# Substitutions in a nanobody against UmuD

Our target was the SOS response protein UmuD from Acetobacteraceae, possibly a single domain of it: MGSYTGGNTTGFVSPAGDSLEGPIDLSEILDLRRPSRYPVRVAGDALASRGILSGDILIADAATPPAPGKVAVVMLAGDVLVAQLAWRNGQWQLLSGRAGTEPLPVEGDDAEIWAVITGLVRTQV

Our starting nanobody, numbered sequentially rather than by an antibody scheme, was: QLQLVESGGGLVQAGGSMRLSCAASRNVDIFIVGWHRQAPGKQRELVAKIFPPFTSYADSVKGRFTISRDNTKNTVYLQMNSLKVEDTAVYYCAAQQEIDGPSYWGQGTQVTVSS

Every structure and binding outcome here was predicted by computation, and none was measured in an assay.

## I99L

We began in the binder's CDR3, where Ile99 lay against target Val40, Val80, Leu81 and Val82 and made backbone-to-backbone hydrogen bonds with target Arg41 and Ala43. On a quick pass, I99L seemed to hurt predicted binding, so the starting design remained the parent sequence.

Leucine kept the hydrogen bonds but traded target Val80 and Leu81 for Val42 and Val73. The two side chains are isomers, so this hydrophobic patch probably distinguished them by shape.

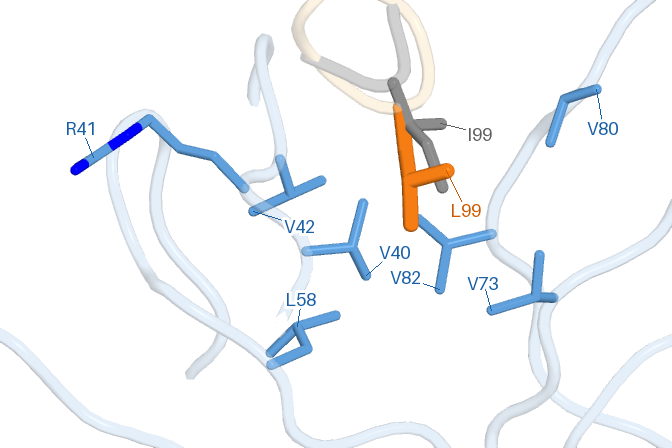
I99L is shown with the old side chain in gray, the new one in orange and target residues, including Val40, Val42, Val73 and Val80, in blue. Dashes in these pictures mark polar contacts in a single prediction; the text goes by what most predictions agree on, which may be fewer bonds.

## K49S

In CDR2, binder Lys49 rested on target Met75 and hydrogen-bonded to the backbone of target Gly78. When K49S was applied, binding was predicted to weaken sharply, and the substitution was dropped.

The mutant could not be placed reliably on the target. Serine was presumably too short to replace either interaction.

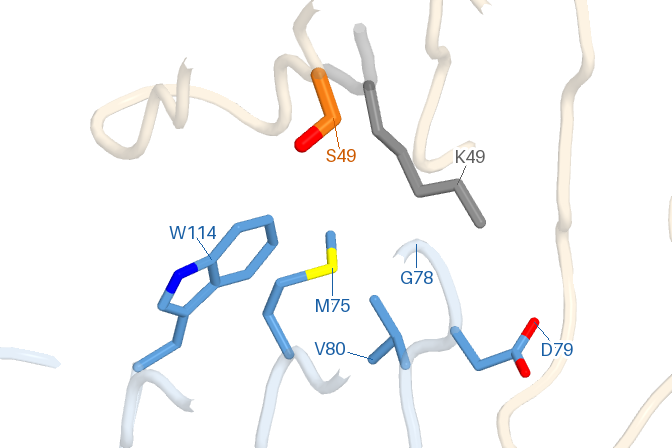
K49S is shown with target Met75, Gly78 and Asp79.

## T55I+I99T

Binder Thr55 only grazed target Glu112, while Ile99 sat in the valine-rich patch. The computed verdict on T55I+I99T was a large loss, and neither substitution was kept.

No dependable complex emerged. Threonine would have brought a hydroxyl into nonpolar surroundings at position 99, a plausible cost, though T55I may have contributed too.

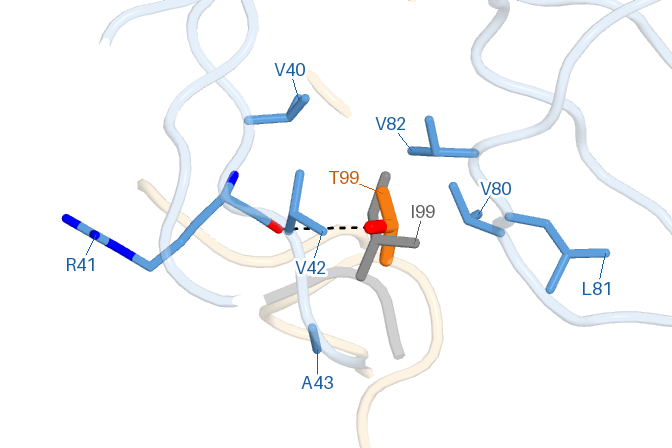
I99T is shown with target Val40, Val80, Leu81 and Val82.

## Q97E+I99L

Here a substitution at binder Gln97, which just brushed target Arg41, accompanied leucine in place of the closely packed Ile99. The Q97E+I99L change seemed to hurt modelled binding, and the parent sequence stood.

Leu99 again shifted from target Val80 and Leu81 toward Val42 and Val73. Glu97 still hardly reached Arg41 despite their opposite charges, so it apparently did not make up for the leucine.

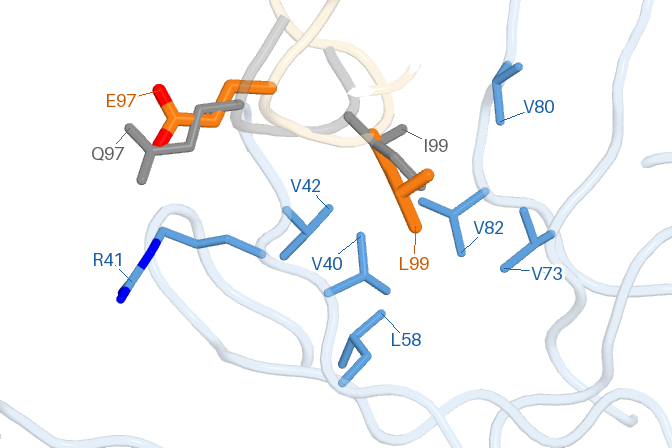
Q97E+I99L is shown with target Arg41, Val42, Val73 and Val82.

## Q97P

Next, proline replaced binder Gln97 at its glancing contact with target Arg41. In this model, Q97P appeared to leave the binder about as good at binding as before, and it was not adopted.

Pro97 touched Arg41 just as lightly. Binder Phe54 picked up target Ala115, while binder Ser56 lost its contact with target Met75 and its hydrogen bond to target Glu112. Those shifts may have offset one another, or simply mattered little.

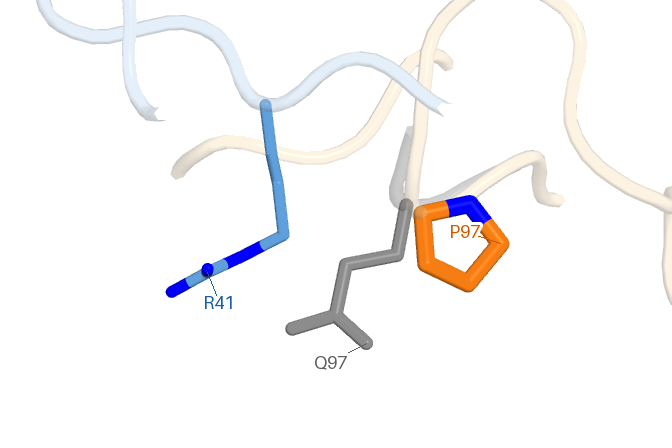
Q97P is shown beside target Arg41.

## V28I+Q97P

This mutant paired the same proline near target Arg41 with a substitution at binder Val28, a CDR1 residue without lasting target contact. Where V28I+Q97P was made, predicted affinity was roughly preserved, and the parent sequence stayed.

Ile28 found no steady partner either. Binder Lys49 and Ser56 both let go of target Met75, and the Ser56 hydrogen bond to target Glu112 disappeared again, suggesting that these contacts were dispensable.

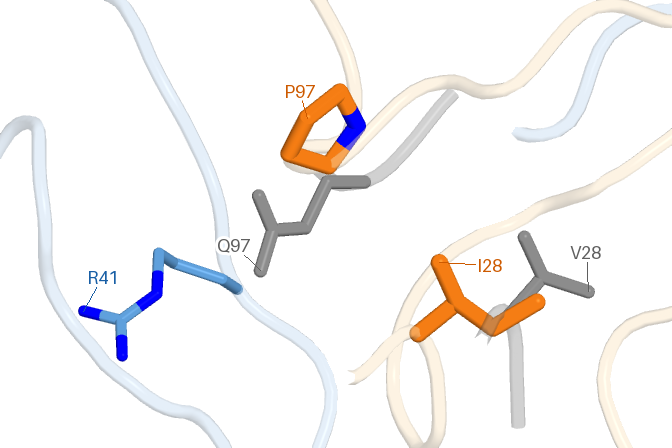
V28I+Q97P is shown with target Arg41.

## I99M

Back among target Val40, Val80, Leu81 and Val82, binder Ile99 became methionine. At a glance, I99M seemed to hurt predicted binding badly, and it was discarded.

The mutant had no well-defined binding position. Methionine is hydrophobic, but longer and more flexible than isoleucine and unbranched, so being nonpolar was evidently not enough here.

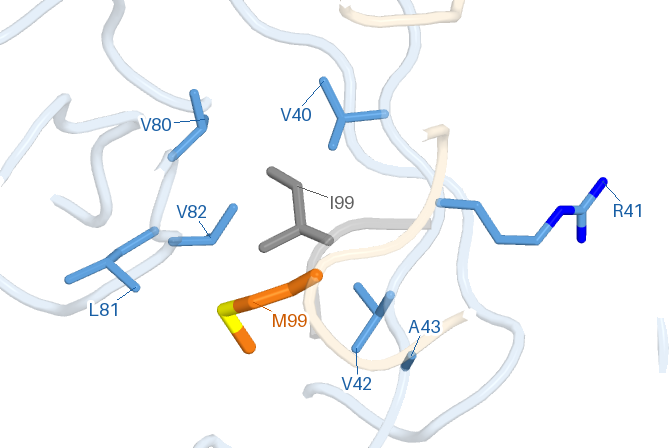
I99M is shown with target Val40, Val80, Leu81 and Val82.

## F54L

Binder Phe54, in CDR2, lay against target Ala62 and Trp114. With F54L applied, the hold on the target was expected to weaken, so phenylalanine stayed.

Leu54 retained Trp114 but lost Ala62, probably because it could not span the surface that the ring had covered. Binder Asp59 also came near target Asp109, a pairing of like charges that may have added to the cost.

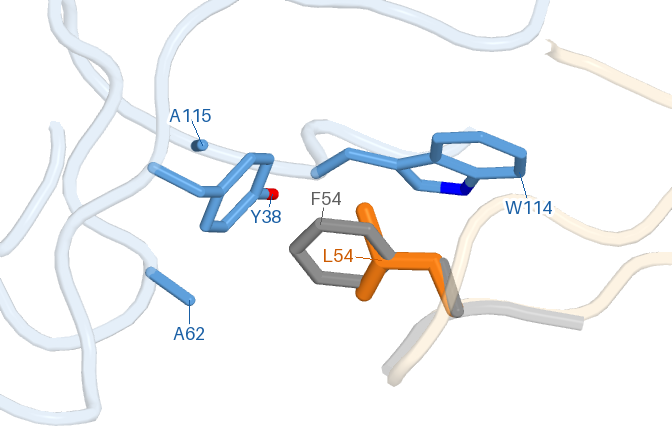
F54L is shown with target Tyr38, Ala62 and Trp114.

## F54Y+E98W

This pair altered binder Phe54, on target Ala62 and Trp114, and binder Glu98, which ran along target Arg41, Val42 and Ala43. For F54Y+E98W, the predicted verdict was a heavy loss, and both were set aside.

There was no trustworthy structure to inspect. The added hydroxyl or the bulky indole could have disturbed a close fit, but neither was tried alone.

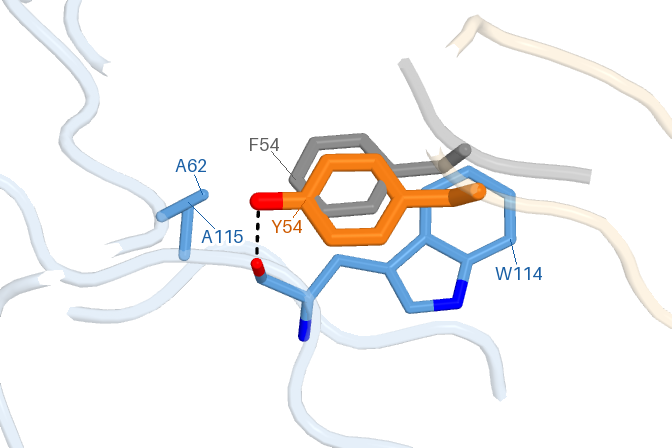
F54Y is shown with target Ala62, Trp114 and Ala115.

## I30F

Binder Ile30, in CDR1, had no consistent contact with the target. The I30F change seemed to help predicted binding, and this mutant became the parent sequence.

Phe30 settled against target Pro39, and binder Gln97 now packed against target Arg41. Aromatic faces pair well with proline rings, so the larger side chain probably reached a surface that isoleucine had left unused.

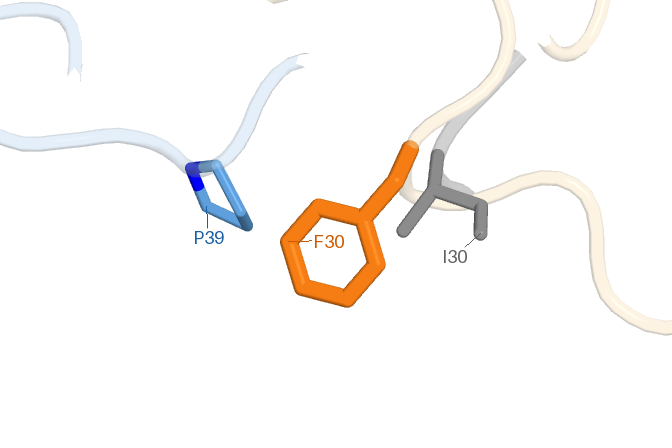
I30F is shown beside target Pro39.

## F51H+S56N

In the parent sequence carrying Phe30, binder Phe51 contacted target Val40 and Trp114, and binder Ser56 touched target Met75. In this model, F51H+S56N appeared to leave the binder far worse at binding, and it went no further.

Its placement on the target was uncertain. A smaller, polar histidine probably suited those hydrophobic neighbours poorly, although the effect of asparagine could not be separated out.

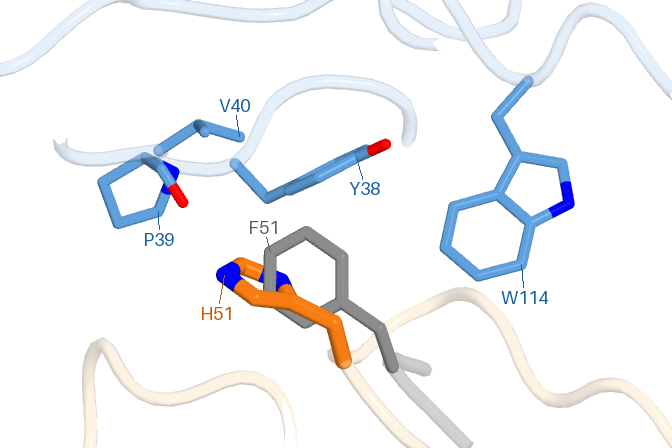
F51H is shown with target Tyr38, Val40 and Trp114.

## D100W

Binder Asp100, in CDR3, made only faint contact with target Ala43 and Ala46. Where D100W was made, computed affinity fell steeply, so aspartate was retained.

No convincing binding arrangement was found, and the faint original contacts did not explain so large a loss. Perhaps tryptophan disturbed the loop that positioned binder Ile99.

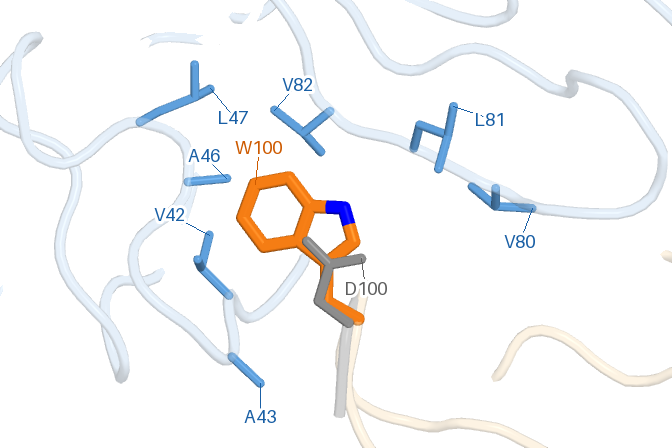
D100W is shown with target Ala43, Ala46 and Leu47.

## P52A

Binder Pro52, in CDR2, only skimmed target Tyr38. On a quick pass, P52A seemed to help modelled binding, and it joined I30F in the parent sequence.

Ala52 packed against Tyr38, and binder Phe54 gained target Ala115. Removing the proline ring may have let the loop settle closer, which would explain how a smaller residue made a fuller contact.

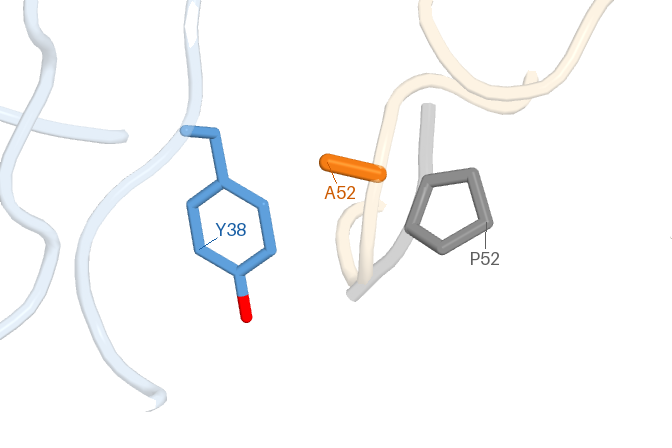
P52A is shown beside target Tyr38.

## I99V+G101A

Binder Ile99 still occupied the patch formed by target Val40, Val80, Leu81 and Val82, while binder Gly101 scarcely met target Ala43. When I99V+G101A was applied, binding was predicted to weaken, and the pair was rejected.

Val99 kept the backbone hydrogen bonds and most of the packing but no longer reached Val40, and Ala101 remained marginal. The shorter side chain at 99 was a likely cause, though losing glycine's flexibility could also have mattered.

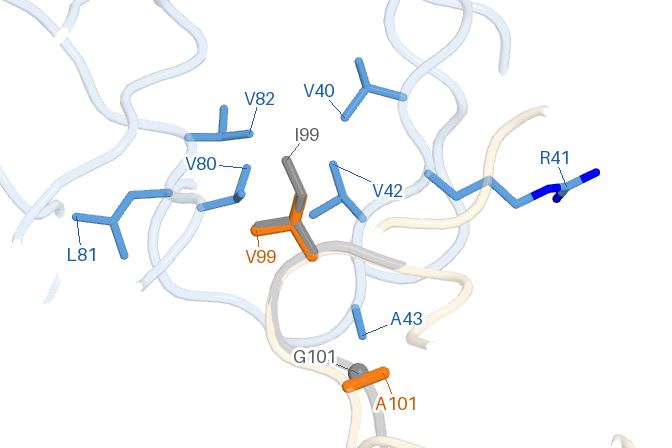
I99V+G101A is shown with target Val40, Ala43, Val80 and Val82.

## P53I

Binder Pro53 leaned on target Tyr38. The computed verdict on P53I was about neutral, and proline stayed in the parent sequence.

Ile53 leaned on the same tyrosine, suggesting that either nonpolar side chain could supply this contact.

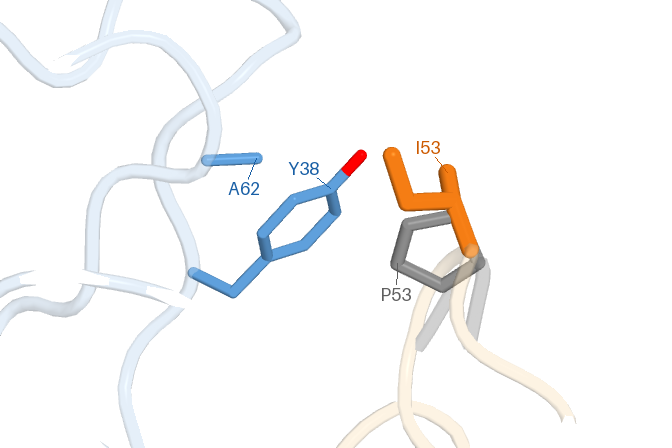
P53I is shown with target Tyr38 and Ala62.

## K49Y+I99M

This mutant replaced binder Lys49, which contacted target Met75 and Gly78, together with binder Ile99 among the target's valines. The K49Y+I99M change seemed to hurt predicted binding severely, and neither substitution was carried forward.

The complex could not be modelled with confidence. I99M alone had already caused a large loss in an earlier parent sequence, so we learned little about tyrosine at 49.

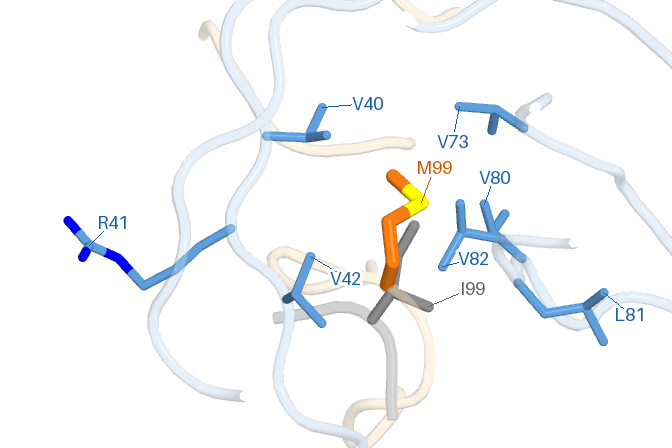
I99M is shown with target Val40, Val73, Val80 and Val82.

## F51W+S56T

Binder Phe51 sat against target Val40 and Trp114, and binder Ser56 against target Met75. In this model, F51W+S56T appeared to leave the binder better at binding, and both entered the parent sequence.

Trp51 kept the old partners and added target Tyr38, Ala60, Val73 and Ala115. Thr56 held Met75 and also reached Trp114, while binder Ile99 gained Val73. On the other side of the balance, binder Lys49 lost Met75, binder Phe54 lost Ala115, and binder Asp59 approached the like-charged target Asp110. The larger ring plausibly filled a hydrophobic hollow while threonine's methyl added packing, but the improvement could be assigned only to the pair.

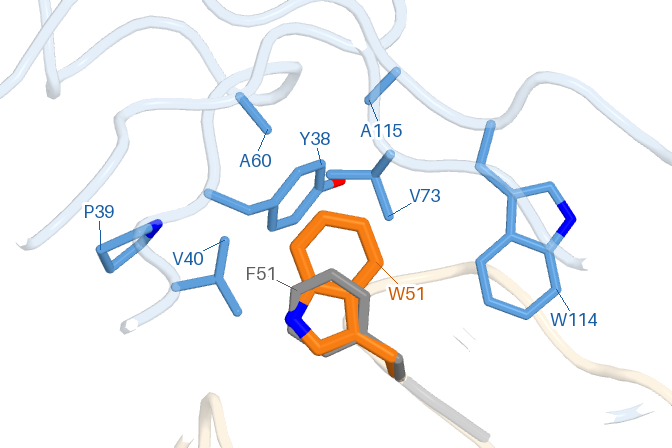
F51W is shown with target Tyr38, Val40, Ala60, Val73, Trp114 and Ala115.

## I30F+F51W+P52A+S56T

The best design overall carried these four substitutions and was predicted to bind far better than the starting nanobody, in a confidently modelled complex.

Its sequence was: QLQLVESGGGLVQAGGSMRLSCAASRNVDFFIVGWHRQAPGKQRELVAKIWAPFTTYADSVKGRFTISRDNTKNTVYLQMNSLKVEDTAVYYCAAQQEIDGPSYWGQGTQVTVSS

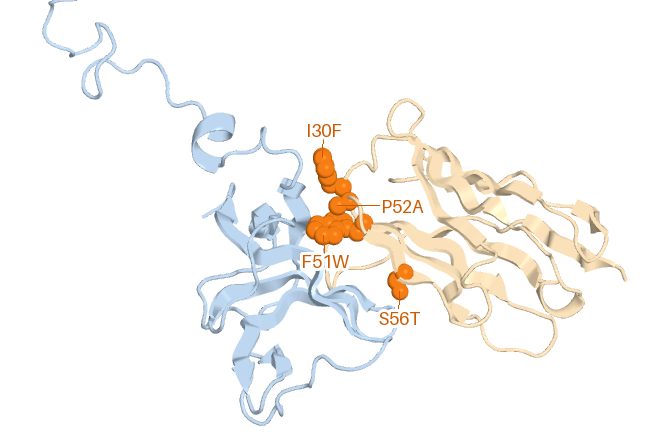
The whole final complex is shown with the target in pale blue, the binder in pale orange and the side chains of I30F+F51W+P52A+S56T as orange spheres.

So what did this target want from a binder? In CDR3, the predictions favored isoleucine at 99, with its backbone bonded to target Arg41 and Ala43 and its side chain among target Val40, Val73, Val80, Leu81 and Val82. Binder Gln97 and Glu98 packed alongside, around target Arg41. In CDR2, they favored the long, positive Lys49, which in the final model bonded to the backbone of target Gly78 and formed a salt bridge with target Asp79.

They also favored aromatic rings on the target's nonpolar surfaces: binder Phe30 on target Pro39, binder Phe54 across target Ala62 and Trp114, and binder Trp51, introduced together with Thr56, around target Val40 and Trp114. Beside target Tyr38, alanine was preferred to proline at binder position 52, while position 53 accepted proline or isoleucine.

The predictions argued against replacing binder Ile99 even with similar hydrophobic residues, shortening Lys49 to serine, reducing Phe54 to leucine, or putting tryptophan at 100. Less certainly, because they were tried only in pairs, they disfavored F51H+S56N and F54Y+E98W. Overall, they favored keeping Lys49 and Ile99 while extending the nonpolar packing of CDR1 and CDR2.